# Shaping a helical minibinder against ElaA

Our target was ElaA, a bacterial protein, with this sequence: MPATAPTLHWQTLAFDALDARQLYALLKLRSEIFVVEQACAYLDPDGKDIHPDALHLLGHHGDALAAYLRILPAGVGHRHPSIGRVVVAPAWRGTGVGHALMREGVRALLARWPGSEIRLGAQAHLSGYYAAHGFVPASPIYDEDGIPHVTMRRDPGVALEDPR

The site lay across two of its loops, one glycine-rich and the other containing prolines, together with nearby strand residues. Against it stood an 80-residue minibinder with three helices, which began as: MSEVFTEREVRFIIFFELQAIKKELRRLERRLEASGNERLAERVREIRFDVEDEQDFIFRNMDEEEWAELKRTLRFLISR

Here is the predicted structure of the unmutated complex.
Amino acid sequence: MPATAPTLHWQTLAFDALDARQLYALLKLRSEIFVVEQACAYLDPDGKDIHPDALHLLGHHGDALAAYLRILPAGVGHRHPSIGRVVVAPAWRGTGVGHALMREGVRALLARWPGSEIRLGAQAHLSGYYAAHGFVPASPIYDEDGIPHVTMRRDPGVALEDPR
Amino acid sequence: MSEVFTEREVRFIIFFELQAIKKELRRLERRLEASGNERLAERVREIRFDVEDEQDFIFRNMDEEEWAELKRTLRFLISR
């Protein structure tokens, strides 16, 4: 019997709308997971965070940043808008927060750019997670920084899960 | 045996070759960005997007048999 995800407070913010503490928190969380935990030395802040049309989705439980993803406009990572930097803080893993994060991310992206096809580069082992949200493979498996990846796409018109 | 590949096989080969080309274009794009050469990085990015468009065209025009074969290939690789 699936447990209901903890209720998070979701905010979608452009870079210039982030305050210093929000920015520090999201970069710290990304560094903790992508650099430290995954033991992958790379420059995680990649210059795209400050793009004027980039959106930062933050999910808080109280004062704690529990979940985060980045939304990029068309023409930055792909010709279509994209989602990336998908991360759930360790304390909220296995609680359904990751699925809530992806639902909110797709909703936020489509609220900004209605009717868009959405792209992402998925670590191959996470393709099932993205598939649950309407993404399908759009490339062969390829190596990205030593980790197998697959490009995935979500076509226009795929329905978001209705809360009711 | 005059023909090496059928039309379907050629489409599969091109689909995979375009991925290799995209990978190299992305590597060049990253190097140009890192060196502050944003104008050239943008030109390379546009080429990478054009390659992606061609890959998408092939993918979307795959028949059901090709699509099933691709899904088996991706499912196999992902499950490893």
């Amino acid at each position: 019997m699936p447990a209901t995800a903890p209720t998070l407070h979701w905010q979608t913010l452009a870079f210039d709308a982030l305050d210093a503490r929000q920015l520090y928190a999201l970069l710290k969380l990304r560094s903790e997971i992508f650099v430290v935990e995954q033991a992958c030395a790379y420059l995680d802040p990649d210059g795209k965070d400050i793009h004027p049309d980039a959106l930062h989705l933050l999910g808080h439980h109280g004062d704690a940043l529990a979940a985060y993803l980045r939304i990029l406009p068309a023409g930055v990572g792909h010709r279509h808008p994209s989602i990336g930097r998908v991360v759930v803080a360790p304390a909220w893993r296995g609680t359904g927060v990751g699925h809530a994060l992806m639902r909110e991310g797709v909703r936020a992206l489509l609220a900004r750019w209605p009717g868009s096809e959405i792209r992402l580069g998925a670590q191959a082992h996470l393709s099932g997670y993205y598939a649950a949200h309407g993404f399908v493979p759009a490339s062969p498996i390829y190596d990205e920084d030593g980790i197998p990846h697959v490009t995935m796409r979500r076509d226009p018109g795929v329905a978001l899960e209705d809360p009711r | 045996m005059s023909e090496v590949f059928t039309e379907r096989e050629v489409r599969f080969i091109i689909f995979f070759e375009l991925q290799a080309i995209k990978k190299e274009l992305r590597r060049l794009e990253r190097r140009l960005e890192a060196s502050g050469n944003e104008r050239l990085a943008e030109r390379v990015r546009e080429i990478r997007f054009d390659v992606e468009d061609e890959q998408d065209f092939i993918f979307r025009n795959m028949d059901e048999e090709e699509w099933a074969e691709l899904k088996r290939t991706l499912r196999f690789l992902i499950s490893r």

On the target, the loops ran from Gly75 to Arg79 and from Pro137 to Ile141, while the strands contributed Arg119, Tyr142, Glu144 and Arg153. Every structure and binding effect here was a prediction from computer-built interfaces, and none was measured. Each step altered the best design so far, which I'll call the template, and its edits were carried forward only if they improved on it.

## Around the target's Arg79 and Arg119

We began with F49Y and E52S, which the model said greatly weakened the interface. The binder's Phe49 had rested against the target's Gly75, Gly77, His78 and Arg79, while its Glu52 formed a salt bridge with Arg119. Tyrosine adds a polar hydroxyl and serine removes the charge, so either could have hurt. No reliable pose emerged to tell us which.

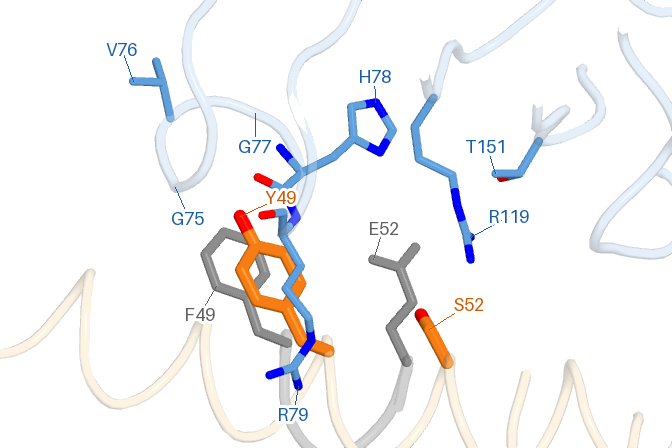
F49Y and E52S beside the target's Gly75 to Arg79, Arg119 and Thr151, with old side chains gray, new ones orange and target residues blue. These views use one predicted model apiece and draw its polar contacts as dashes; the text counts only contacts that most of the models share.

Next came the F16V and R26I variant, whose predicted binding was on par with the template's. The binder's Phe16 had packed against the target's Pro140, and its Arg26 had paired with Glu144. Neither replacement held a contact, but the binder's Trp67 reached Pro140 and its Lys71 hydrogen-bonded to the backbone of Ile141, perhaps compensating. The template stayed.

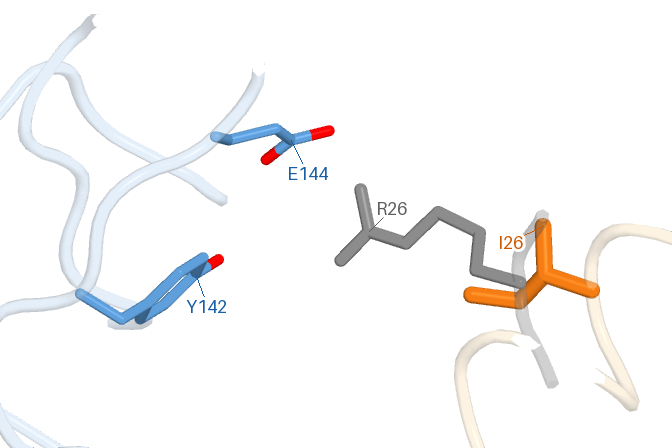
R26I near the target's Tyr142 and Glu144.

With D56P and F59M in place, the binder was predicted to underperform the template. Its Asp56 had paired with the target's Arg119, and its Phe59 had leaned on Ala138 and Arg153. Proline removes the charge and tends to break a helix, while methionine lacks a flat ring. Both were plausible costs, though the variant's pose was uncertain.

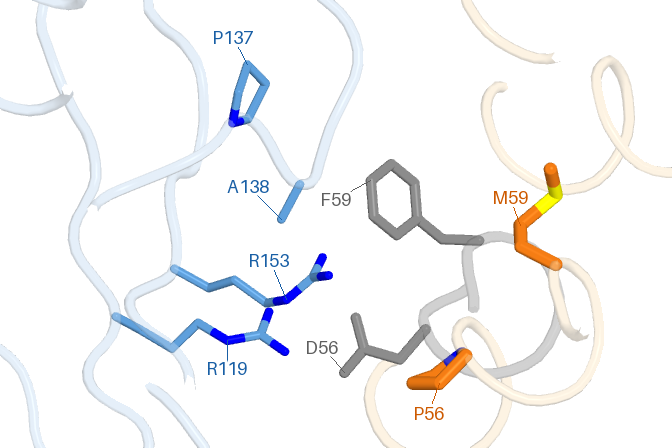
D56P and F59M laid onto the template's pose, with the target's Arg119, Pro137, Ala138 and Arg153.

F16A and D50L were expected to lower affinity, and left no dependable pose. The binder's Asp50 had formed a salt bridge with the target's Arg79, which leucine cannot do. Since losing the ring at binder position 16 had been tolerated earlier, the missing acid was the likelier cause, although alanine offers even less surface than valine.

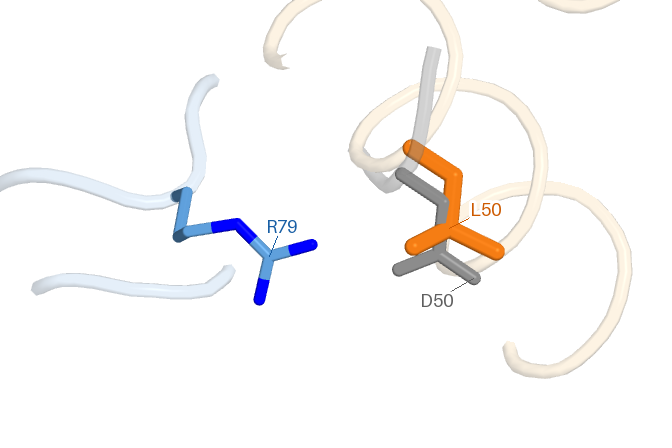
D50L beside the target's Arg79.

Carrying R48E and D53N, the modelled complex appeared less stable than the template's. The binder's Arg48 had hydrogen-bonded to the backbone of the target's Gly77, and its Asp53 had both packed and paired with Arg79. Glutamate is a poor substitute for a hydrogen-bond donor, and asparagine keeps aspartate's shape without its charge. The pose was too uncertain to separate these effects.

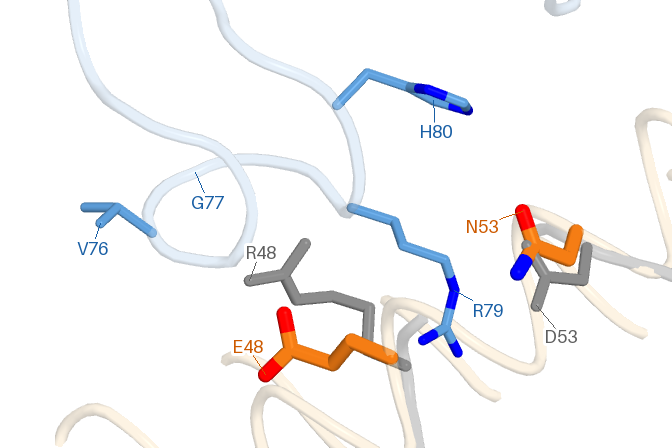
R48E and D53N laid onto the template's pose, near the target's Val76, Gly77, Arg79 and His80.

For Q55W with F59V, the model pointed to a weaker interface, with no clear placement. The binder's Gln55 had only grazed the target's Ala138 and Pro140, and tryptophan may have been too bulky there. Valine, short and branched, probably could not cover the surface that the binder's Phe59 had.

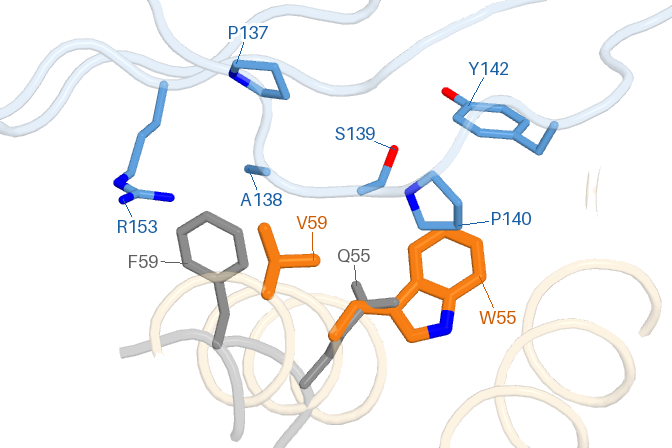
Q55W and F59V facing the target's Pro137 to Pro140, Tyr142 and Arg153.

We then came to F49M and E52R, whose predicted binding fell far below the template's. The ring that had lain along the target's glycine-rich loop became a flexible chain, and the acid facing its Arg119 became a positive charge. Poorer packing and repulsion were both possible, but no trustworthy pose showed either.

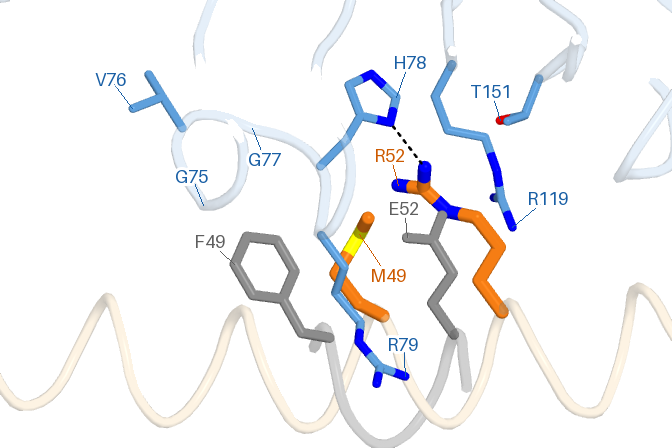
F49M and E52R with the target's Gly75 to Arg79, Arg119 and Thr151.

With R26V and D53P, the binder appeared to trail the template in predicted binding, and its position became uncertain. Its Arg26 salt bridge had already been given up once without net cost. That pointed toward proline, which removed a partner of the target's Arg79 and probably distorted helix 2.

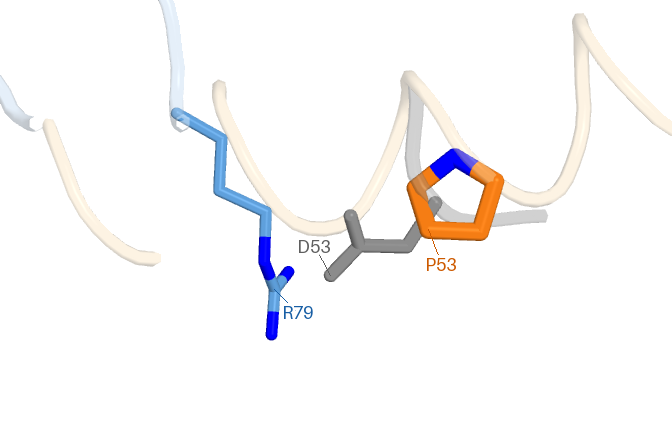
D53P beside the target's Arg79.

F16L and D50Y were expected to reduce affinity, and gave no settled pose. Leucine kept a hydrophobic side chain at binder position 16, but tyrosine could not replace the salt bridge to the target's Arg79. An aromatic ring can stack on arginine, yet nothing here suggested that it made up for the acid.

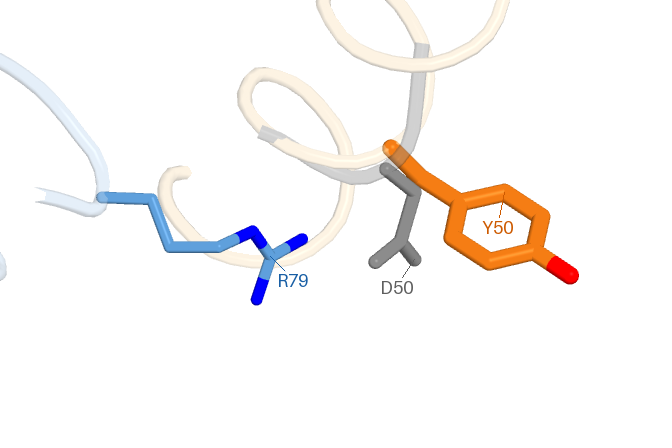
D50Y beside the target's Arg79.

## The Glu144 edge and the central contacts

Carrying R30K and E46K, the complex was computed to be about as stable as the template's. The binder's Arg30 had paired with the target's Glu144 and Asp145; lysine kept only Glu144, and the binder's Arg26 lost that partner. At binder position 46, a salt bridge to the target's Arg79 dwindled to a glancing contact. These pairings seemed dispensable, but with no gain the template stood.

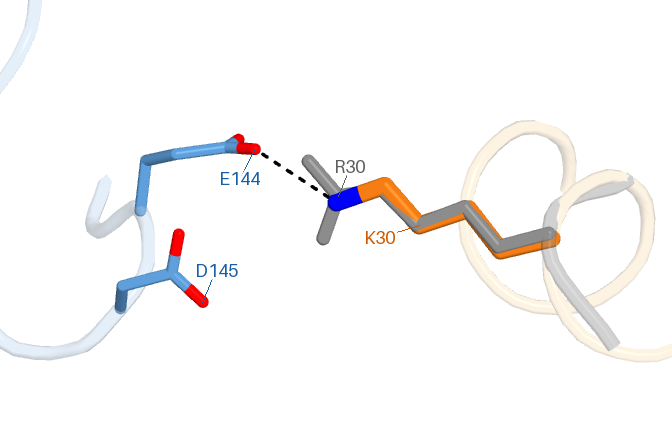
R30K near the target's Glu144 and Asp145.

E52L with D56E, the model said, left the interface about as strong as before. The binder's Leu52 made no lasting contact, while its longer Glu56 kept the salt bridge to the target's Arg119 and added packing on Ala138. The pose shifted, bringing the binder's Trp67 onto Pro140 as its Gln19 let go. An acid at position 52 was therefore not indispensable, at least alongside Glu56. Neither edit was kept.

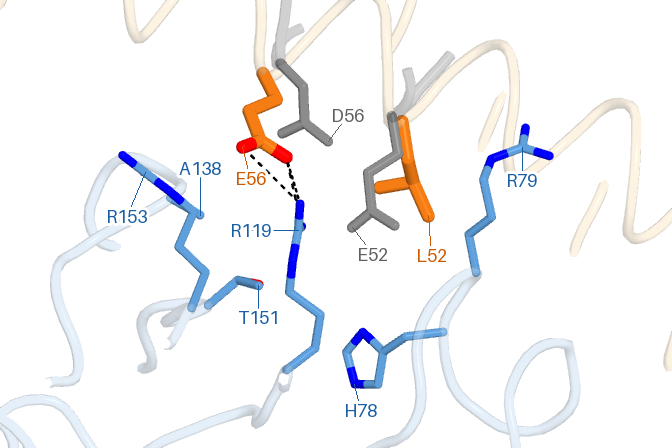
E52L and D56E among the target's His78, Arg79, Arg119, Ala138, Thr151 and Arg153.

The F15Q and Q55W variant was predicted to bind far more weakly than the template. The binder's Phe15 had covered the target's Ser139 and Pro140, and polar glutamine offers little to a proline ring. Tryptophan at position 55 had also appeared in an earlier loss, so the blame could be shared, and no credible pose settled it.

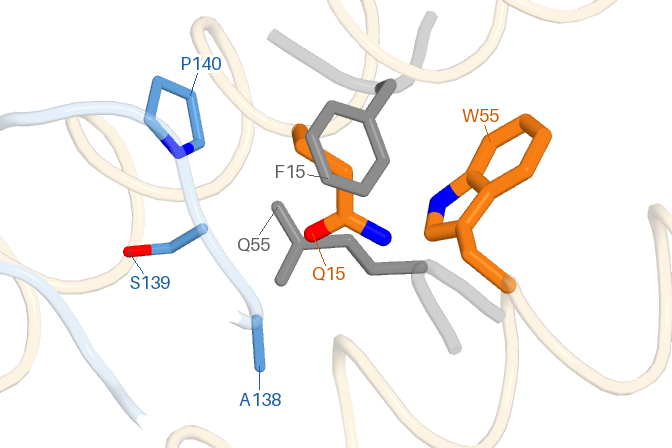
F15Q and Q55W around the target's Ala138, Ser139 and Pro140.

With K23Q and E52R in place, the binder fell far short of the template in the prediction, without a well-defined pose. Its Lys23 had made no stable contact with the target, so suspicion fell again on arginine at position 52, which would bring a like charge toward the target's Arg119.

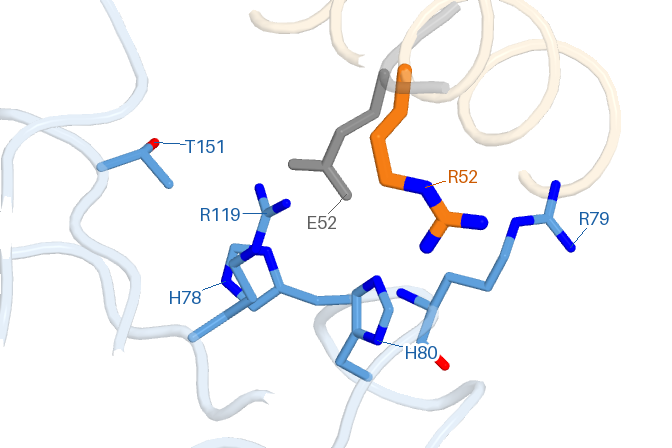
E52R laid onto the template's pose, near the target's His78, Arg79, His80, Arg119 and Thr151.

R30K and R45M were expected to leave affinity about the same. This time the binder's Lys30 held no contact. Its Met45 packed on the target's Gly75, which arginine had merely brushed, while its Ile78 came away from Ile141. These small changes may have cancelled, and the template remained.

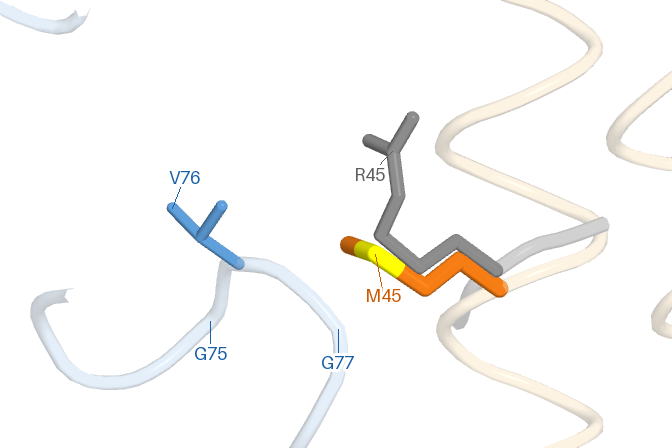
R45M beside the target's Gly75, Val76 and Gly77.

## The Pro140 loop and its neighbours

Carrying E52H and F59Q, the modelled complex appeared much less stable, and could not be placed with confidence. Histidine removed an acid facing the target's Arg119, and glutamine removed the ring against its Ala138 and Arg153. Every replacement of the binder's Phe59 had now accompanied a loss, though always with a second edit.

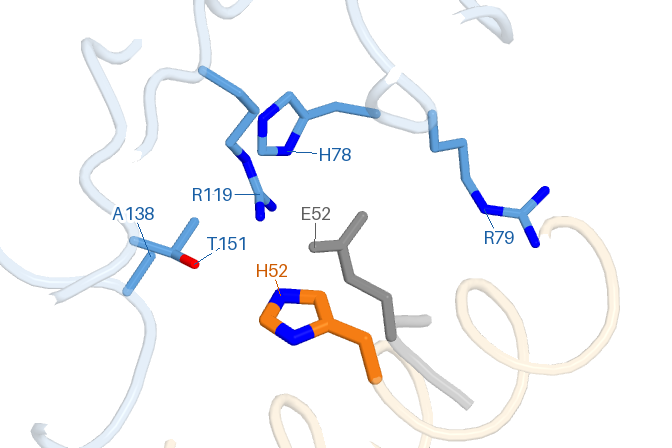
E52H with the target's His78, Arg79, Arg119, Ala138 and Thr151.

F15W with I47A, according to the model, greatly strengthened the interface. The binder's Trp15 kept phenylalanine's contacts with the target's Ser139 and Pro140 and extended to Tyr142. The pose shifted: the binder's Phe16 also reached Tyr142, and its Arg48 and Phe49 engaged Val76. Meanwhile its Gln19 left Pro140, its Arg30 left Glu144, and its Asp53 stopped packing on Arg79 but kept the salt bridge.

The broader ring plausibly suited this proline and tyrosine surface. Binder position 47 had no steady target contact before or after, but alanine might have helped the helices resettle, so the credit belonged to the pair. Both edits entered the template.

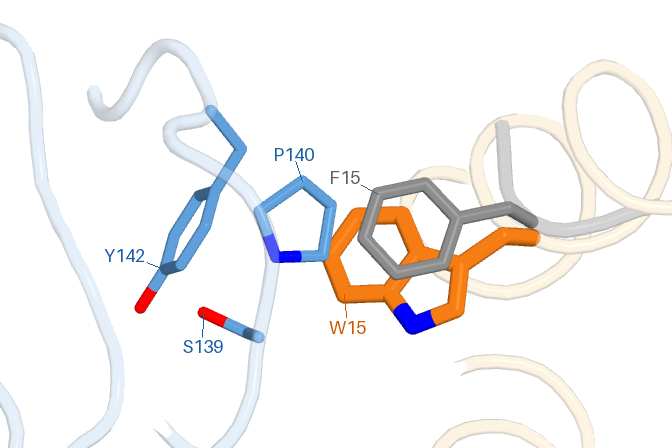
F15W against the target's Ser139, Pro140 and Tyr142, with the earlier binder laid onto the variant's pose.

Then came D50F and D53K, whose predicted binding was far weaker than the new template's. Both of these binder aspartates had paired with the target's Arg79. Phenylalanine made no lasting contact, and lysine packed against the arginine while carrying the same charge. The binder's Asp56 picked up a salt bridge to Arg79, apparently too little to compensate, and its Arg48 lost the hydrogen bond to Val76.

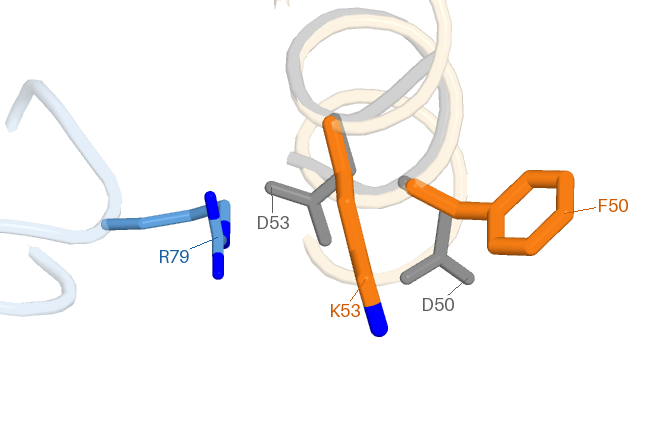
D50F and D53K around the target's Arg79.

With N61S and K71H in place, the binder was predicted to outbind the template. Binder position 61 made no regular target contact either way, and its His71, like the lysine, only skimmed the target's Ile141. The binder's Phe49 even lost its packing on Val76. The contacts did not explain this gain, but both edits were carried forward.

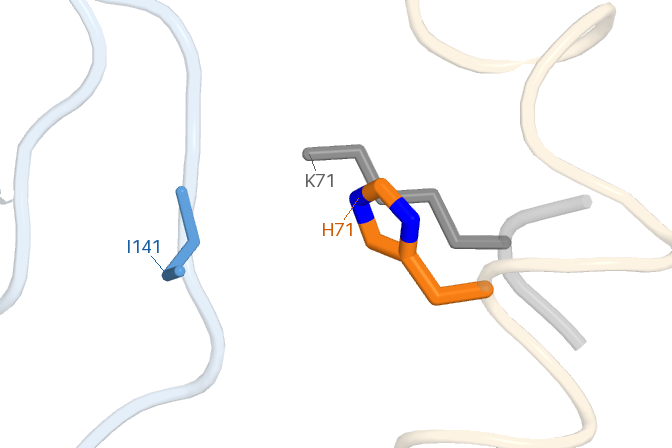
K71H near the target's Ile141.

## The interface as a whole

The best design combined F15W, I47A, N61S and K71H. It had a confidently modelled interface and was predicted to bind far better than the start. Its sequence was: MSEVFTEREVRFIIWFELQAIKKELRRLERRLEASGNERLAERVREARFDVEDEQDFIFRSMDEEEWAELHRTLRFLISR

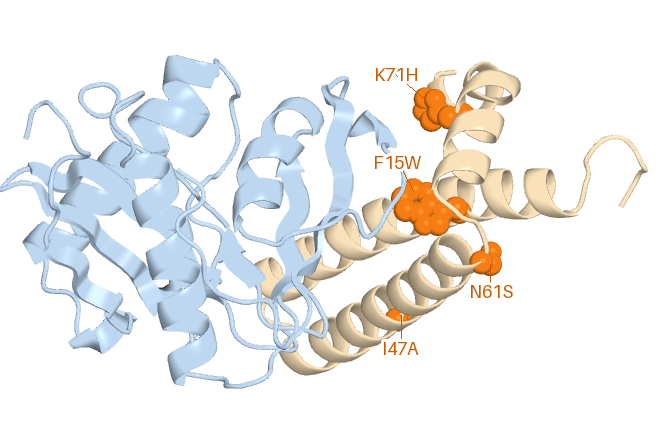
The whole final complex, with the target pale blue, the binder pale orange and side chains that differ from the start as orange spheres.

So what did the predictions favor against ElaA? Because edits came in pairs, the lessons for single positions remained inferences. The target's Pro137 to Tyr142 stretch seemed to suit broad aromatic side chains, especially tryptophan at binder position 15 and phenylalanine at 59, with Phe16 and Trp67 joining in. On the glycine-rich loop, the binder's Phe49 supplied a flat packing surface and its Arg48 donated hydrogen bonds to the backbone.

The predictions also favored acids at binder positions 50 and 53 for the target's Arg79, and at 56 for its Arg119. The binder's Glu52 ended up hydrogen-bonded to the target's His78; leucine was tolerated there alongside Glu56, whereas serine, histidine and arginine all accompanied large losses. Binder positions 26, 30 and 46 were more forgiving.

What the predictions disfavored was removing the central acids, putting positive charges at 52 or 53, placing proline in helix 2 or tryptophan at 55, and giving up the rings at 15, 49 and 59.